The target is bacterial holo-[acyl-carrier-protein] synthase.

Target sequence: MIYGVGIDLVKIERMKDVVDRWGRKFLERVFTKNEISYCYEKKNPYFSLAVRFAAKEALIKAIGSEVSVSLTDIEVINAANGRPVIKTAGRLEKFFEEKKIKQTALSLSHEKEYGIACIVLEK

Starting binder, a nanobody numbered sequentially along its chain: QLQLVESGGGLVQAGGSLRLSCTASGSTRAMGWFRQGPGKEREFVAYIFSSGGGTYYADSVKGRFTISRDNAKNTLYLQMNSLKSEDTAVYYCAALPKTGVELMEVWGKGTRVTVSS

Predicted structure:
Amino acid sequence: MIYGVGIDLVKIERMKDVVDRWGRKFLERVFTKNEISYCYEKKNPYFSLAVRFAAKEALIKAIGSEVSVSLTDIEVINAANGRPVIKTAGRLEKFFEEKKIKQTALSLSHEKEYGIACIVLEK
Amino acid sequence: QLQLVESGGGLVQAGGSLRLSCTASGSTRAMGWFRQGPGKEREFVAYIFSSGGGTYYADSVKGRFTISRDNAKNTLYLQMNSLKSEDTAVYYCAALPKTGVELMEVWGKGTRVTVSS
């Protein structure tokens, strides 16, 4: 049974502008240390940052956005096969247990201007 | 659309104080103050996250300026004490909306602060 679906679109140039203007403290409030390290190993970190931000926003949309969560409680990691997956922590992890959300499906894509994320939550 | 309205700017003597306000028409993820002095690029002053967040200050204002937020009123404040002539600038309120498709920065029109000797 599908619990929820979320999609989000992020303009990559806006991610760059926000990071440049709001600085490292913004990054640390939004992304985990692992996510920051992973993204900044890439030639253009802003593509990877944008899709990860989109993933977090998409997840919030899928759960109905009524739950207060820290964005660092949502971590995008790469599974052994290279596919992106969501790891939850804190209040969000409790919420998933309470709602009996058993699986998440995450797809990420980006093009020159945009990063996009889609998430499906399954009970 | 998120809208930001600043107030509180004016003329003040060096060593004096001013309090800037910025009211947002909706929920935000973060709000902050940036400023642009004569002939300069816009620079960071201070910002605050809406939930679970700390406050962050530029080194040039740390200890003199205090940023705070009234979540019930969607209003951001900047208490500016011990003002110096180099604090003369147009002060802009900026916000990152809480909801939306992207990281769209929203800016106010600015409020002028002039610090006289």
């Amino acid at each position: 049974m599908i619990y929820g679906v979320g999609i989000d679109l992020v303009k990559i140039e806006r991610m760059k502008d926000v990071v440049d203007r709001w600085g490292r403290k913004f990054l640390e409030r939004v992304f985990t240390k692992n996510e920051i390290s992973y993204c900044y190993e890439k030639k253009n970190p802003y593509f990877s940052l944008a899709v990860r931000f989109a993933a977090k926003e998409a997840l919030i949309k899928a759960i109905g956005s009524e739950v207060s969560v820290s964005l660092t409680d949502i971590e995008v990691i790469n599974a052994a096969n290279g596919r992106p997956v969501i790891k939850t922590a804190g209040r969000l992890e409790k919420f998933f247990e309470e709602k009996k959300i058993k699986q998440t499906a995450l797809s990420l894509s980006h093009e020159k201007e945009y990063g996009i994320a889609c998430i499906v939550l399954e009970k | 659309q998120l809208q930001l309205v600043e107030s509180g700017g004016g003329l003040v003597q060096a060593g004096g104080s001013l309090r800037l306000s910025c009211t947002a028409s909706g929920s935000t993820r973060a709000m902050g103050w940036f400023r642009q002095g004569p002939g300069k690029e816009r620079e960071f002053v201070a910002y605050i996250f809406s939930s679970g967040g700390g406050t962050y200050y530029a080194d040039s204002v740390k200890g003199r300026f205090t940023i705070s937020r009234d979540n019930a009123k969607n209003t951001l404040y900047l208490q500016m004490n011990s003002l110096k002539s180099e604090d003369t600038a147009v002060y802009y309120c900026a916000a990152l909306p809480k909801t939306g498709v992207e990281l769209m920065e929203v800016w106010g029109k600015g409020t002028r602060v002039t610090v006289s000797s």

All structures and binding effects here are predictions from scoring modelled interfaces, not measurements.

The first mutant, R29W/G52D, scores level with the starting design and is set aside. Binder R29, in CDR1, forms a salt bridge with target E57. Tryptophan gives that up to lie against target F26 and R29, while D52 only grazes target K25. The binder also shifts, and its Y47, F49 and L96 lose contacts with target F26 or V18, so gains and losses may cancel.

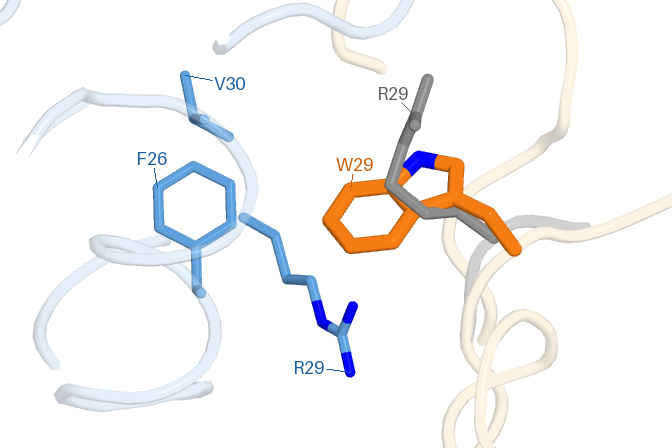
R29W near target F26, R29 and V30, with the old binder laid onto the new pose (old side chain gray, new one orange, target residues blue). Only one of the repeated predictions is pictured each time, with dashes for its possible hydrogen bonds; a bond that most other predictions lack is treated as absent in the text.

Y47I, at the edge of CDR2, is predicted to be tolerated but brings no gain and is not kept. The tyrosine rests on target W22 and K25 and hydrogen bonds to the backbone of W22 and F26. Isoleucine retains only the W22 packing, which suggests that the hydrogen bonds are dispensable here.

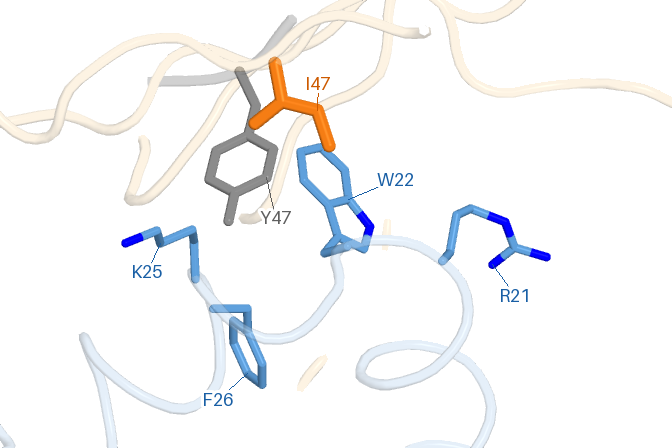
Y47I with target R21, W22, K25 and F26.

The CDR3 pair L96Y/M104Y scores far below the starting design. Binder L96 normally nestles among target V18, W22 and F26, and M104 leans on target R14. The mutant cannot be placed reliably, so its contacts are unknown. Tyrosine may be too large and polar for the hydrophobic site around position 96, though this mutant does not separate the swaps.

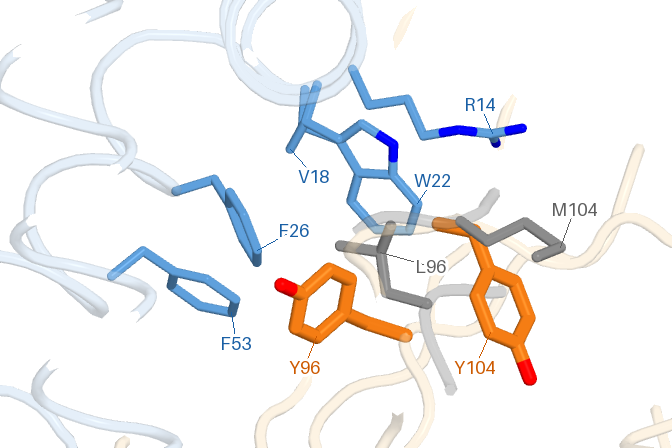
L96Y/M104Y with target R14, V18, W22, F26 and F53.

G32P/F49V is predicted to destabilize the complex severely, and no trustworthy binding mode emerges. Beforehand, binder G32 lies just within reach of target W22, and F49 covers target F26 and R29. Proline could distort the strand at position 32, and valine offers less surface than an aromatic ring. Either might account for the loss.

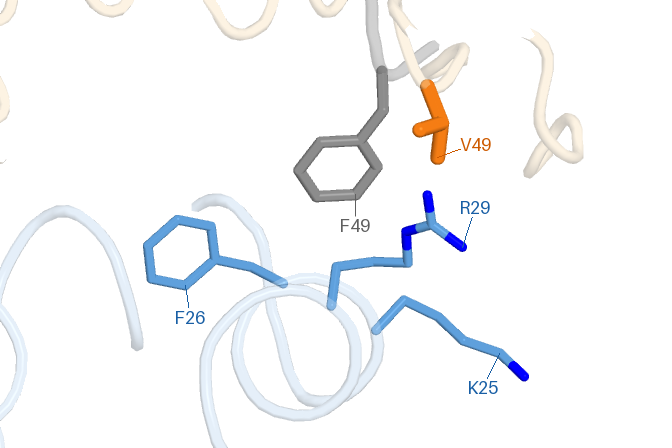
F49V laid onto the earlier design's pose, beside target K25, F26 and R29.

With F49W/E102G, predicted affinity is higher, and this mutant becomes the best design so far. In CDR2, W49 presents a broader ring to the same target residues, F26 and R29. In CDR3, glycine surrenders the packing and salt bridge of E102 with target R14, but binder T99 now meets target I60 and G100 gains a backbone hydrogen bond to target E57. A more flexible loop and a larger ring may both contribute.

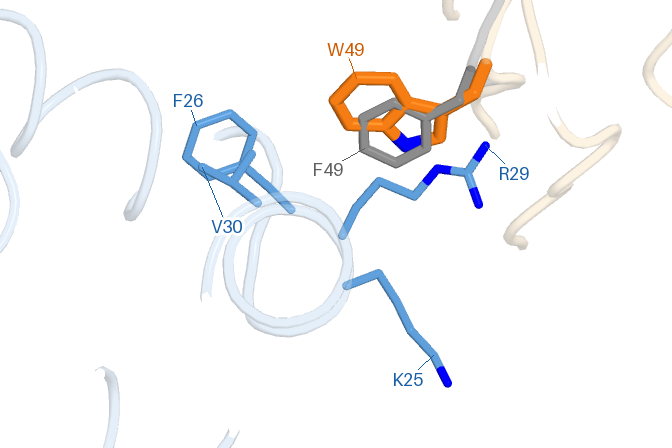
F49W with target K25, F26, R29 and V30.

W49F/L96I scores about the same as the best design so far and is not adopted. The restored phenylalanine contacts target K25, F26 and R29, and isoleucine takes over leucine's contacts with target V18, W22 and F26. The recently gained contacts of binder T99 and G100 disappear, yet both swaps preserve hydrophobic character, which may explain the even result.

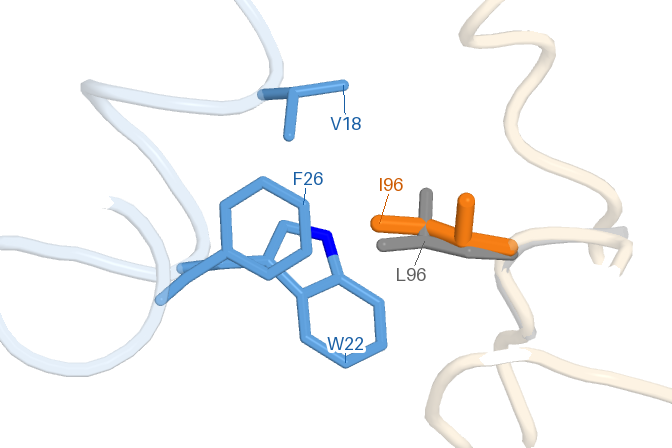
L96I with target V18, W22 and F26.

V101T, in CDR3, is superior by the score and is carried forward. Valine only brushes target E57, and threonine has no persistent partner on the target, so the contacts do not explain the gain. One possibility is that a polar side chain better suits an exposed loop position.

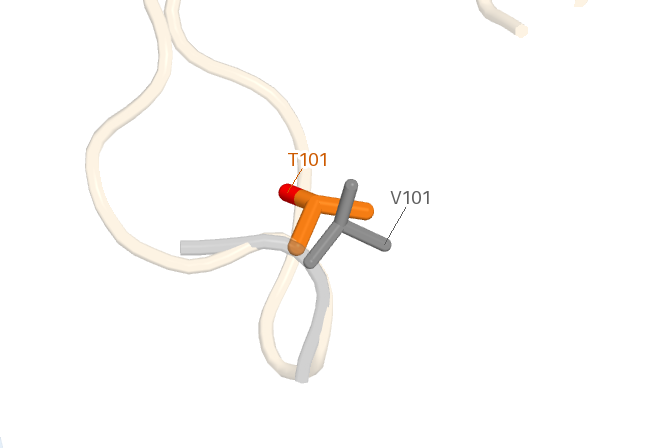
V101T, with no target residue close enough to be drawn.

G32D is predicted to be highly damaging. The glycine sits at the rim of target W22, and with aspartate the binder finds no dependable pose. Because this swap comes alone, the loss can be assigned to position 32. A charged side chain probably has neither room nor a compensating partner beside the target's indole ring.

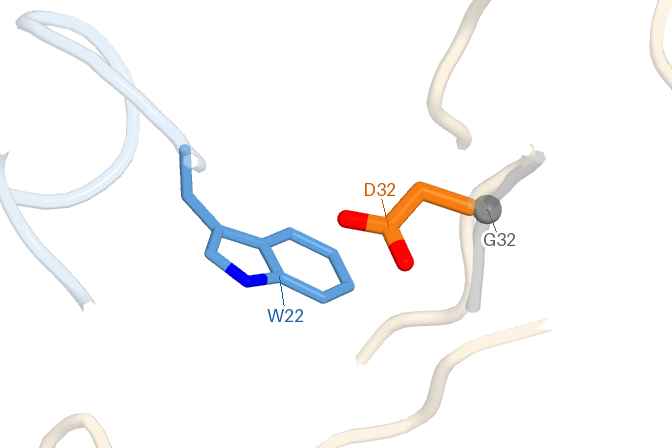
G32D laid onto the earlier design's pose, next to target W22.

Y47H/M104E scores below the best design so far. Histidine stays against target W22 but loses tyrosine's hydrogen bonds to the backbone of W22 and F26. Glutamate lies along target R14, as methionine does, without forming the salt bridge their charges might suggest. Since Y47I sheds those hydrogen bonds harmlessly, reduced hydrophobicity at either position seems a likelier cause.

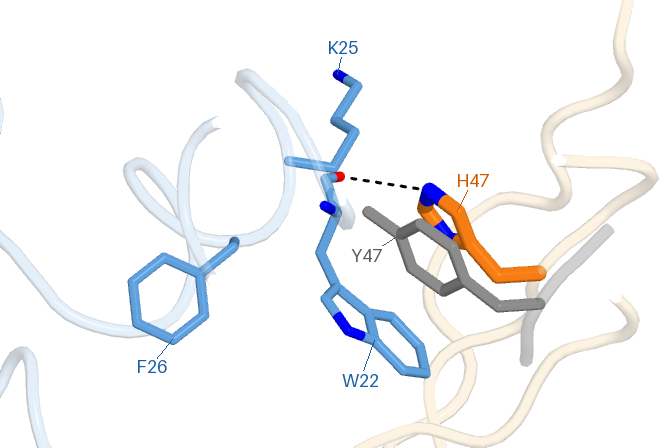
Y47H with target W22, K25 and F26.

G100Y leaves predicted affinity essentially unchanged, so glycine stays. This CDR3 position loses its backbone hydrogen bond to target E57, and the new ring merely skims target E57 and K61. There appears to be space for a large side chain, but little for it to grip.

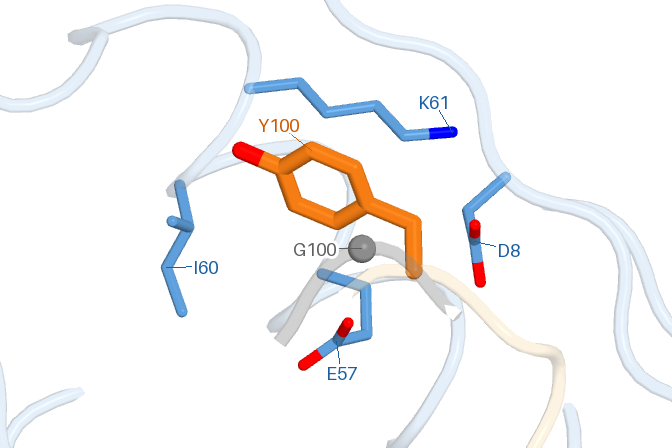
G100Y with target D8, E57, I60 and K61.

The mutant G54S/M104Y is neither superior nor inferior by the score and is dropped. In CDR2, serine turns a glancing contact with target R29 into a hydrogen bond, while tyrosine loses most of methionine's packing against target R14. These effects may offset each other. Tolerance of M104Y here also points toward L96Y as the trouble in the earlier pair, although the background differs.

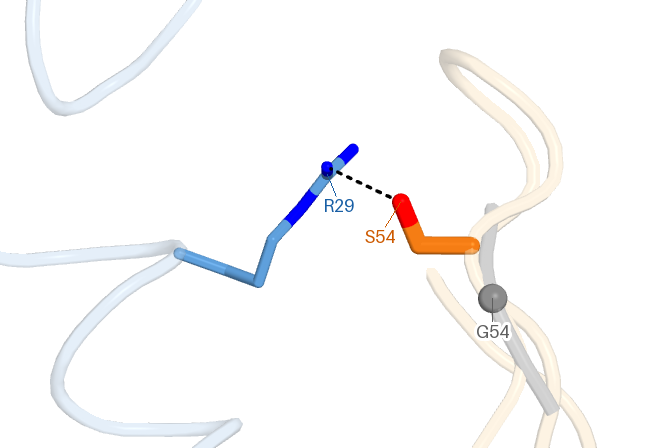
G54S beside target R29.

G54V is predicted to be tolerated, without a benefit that would carry it forward. Like glycine, valine makes only marginal contact with target R29. Position 54 seems to lie on the fringe of the interface, where extra hydrophobic bulk buries little.

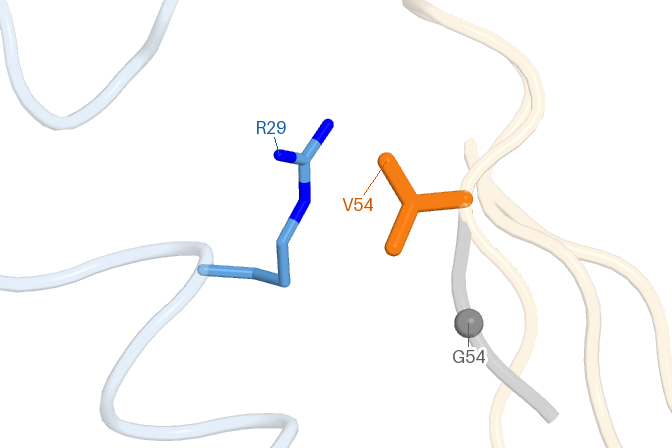
G54V beside target R29.

For S51G/L96N, predicted affinity is far lower, and the modelled placement becomes unreliable. In the best design so far, binder S51 makes a backbone hydrogen bond with target R29, and L96 fills the space by target V18, W22 and F26. Asparagine is close to leucine in size, but burying its amide among nonpolar groups would be costly. Glycine may also loosen CDR2, so the blame cannot be apportioned.

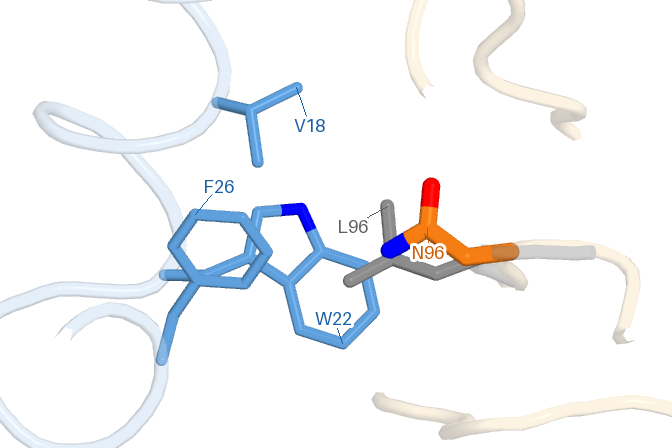
L96N laid onto the earlier design's pose, among target V18, W22 and F26.

W49F/G102Q is inferior by the score. Phenylalanine still covers target F26 and R29, and Q102 adds a backbone hydrogen bond with target R14 where glycine has no lasting contact. However, binder G100 loses its bond to target E57, and L103 parts from target F26. The smaller ring or a less pliable CDR3 may be responsible; a new hydrogen bond does not guarantee a net gain.

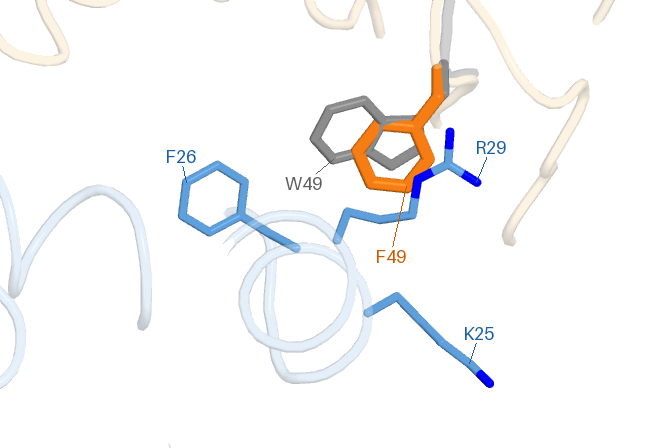
W49F with target K25, F26 and R29.

R29W/L96I is predicted to stabilize the complex, and both swaps join the best design so far. By now binder R29 has only faint contact with target E57 and L71, whereas tryptophan settles onto the hydrophobic target residues I60 and L71. Binder W49 reaches L71 too. I96 holds target W22 and F26 but not V18, while binder S51 loses its hydrogen bond and L103 its contact with target F26. The new nonpolar packing plausibly outweighs these losses. Each swap appears earlier in a neutral pair, with W29 facing other residues, so context seems to matter.

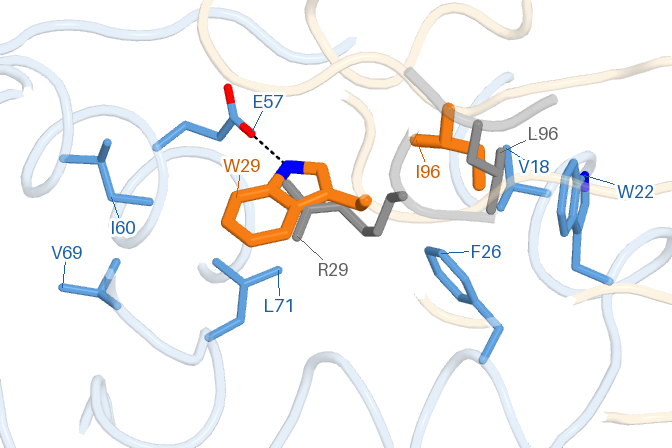
R29W/L96I with target V18, W22, F26, E57, I60, V69 and L71.

Y56E/T101H scores above the best design so far and replaces it. Just past CDR2, glutamate preserves tyrosine's packing against target K25 and adds a salt bridge to target R29, a good charge match for this basic patch. H101 makes a backbone hydrogen bond with target R14, which threonine scarcely reaches. Binder A30 and I96 also gain contacts with target F26 and V18, respectively, as Y47 loses its bond to the F26 backbone. Either swap could drive the gain.

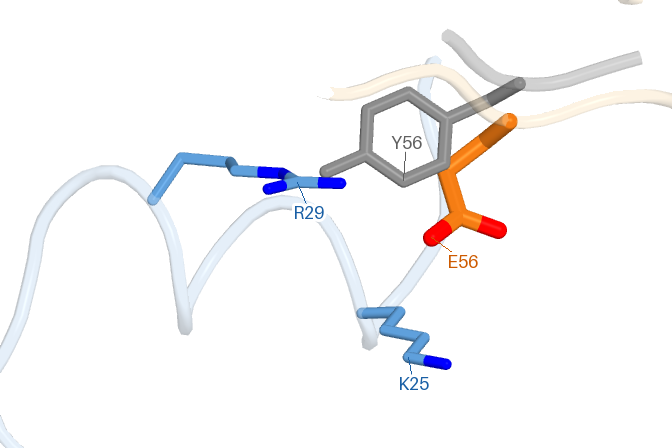
Y56E with target K25 and R29.

M31V/G32A is predicted to destabilize the complex greatly and is discarded. Binder position 31 remains at the edge of target W22, and alanine now presses on that ring. Meanwhile binder A30 leaves target F26, and the salt bridge from E56 to target R29 breaks. Even an added methyl group may wedge the surfaces apart, although valine could instead disturb the nanobody's own packing.

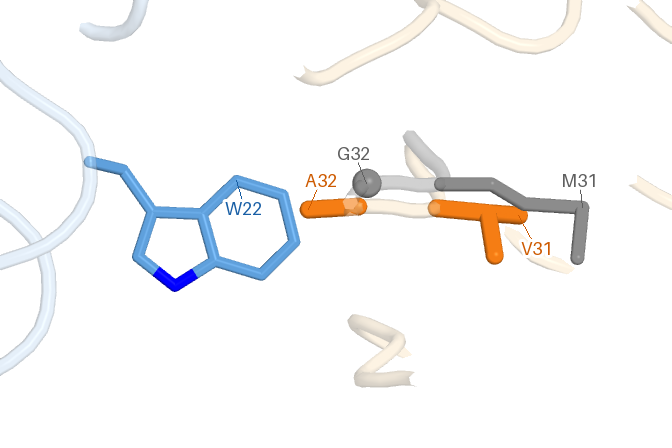
M31V/G32A beside target W22.

The best design overall is the one produced by Y56E/T101H. It differs from the start by R29W/F49W/Y56E/L96I/V101H/E102G, scores far above it, and has a confidently predicted interface.

Final sequence: QLQLVESGGGLVQAGGSLRLSCTASGSTWAMGWFRQGPGKEREFVAYIWSSGGGTEYADSVKGRFTISRDNAKNTLYLQMNSLKSEDTAVYYCAAIPKTGHGLMEVWGKGTRVTVSS

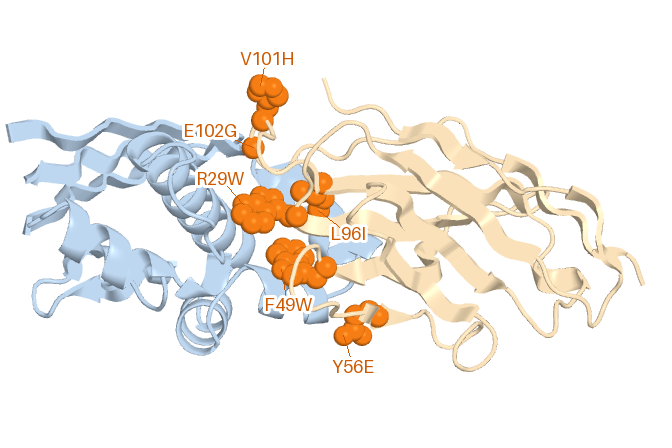
The whole final complex, with the target pale blue, the binder pale orange and the side chains that differ from the start as orange spheres.

The predictions favor a binder that wraps the helical patch of target V18, W22 and F26 in closely fitting, largely nonpolar side chains. Binder A30, F34, Y47, A94 and I96 surround W22, while L103 extends the cover across target M15, V18 and F53. Position 96 suits leucine or isoleucine. The favored design also has tryptophans at 29 and 49: W29 reaches target I60 and L71 and hydrogen bonds to target E57, and W49 spans target F26, R29, V30 and L71.

Around this core, the models favor acidic partners for target R21 and R29. Binder E105 pairs with R21 and hydrogen bonds to target W22, W107 lies against R21, and E56 pairs with R29. Target R14 seems not to need a salt bridge, being served by binder M104 and a backbone hydrogen bond involving H101. The higher-scoring versions of CDR3 combine a polar residue at 101 with glycine at 102, while extra bulk at binder 54 or 100 brings no predicted benefit.

The predictions argue most strongly for keeping glycine at binder position 32, since every mutant that replaces it scores far lower. They also caution against tyrosine or asparagine at 96, valine at 49, and making 47 and 104 more polar together, though those warnings rest on paired swaps.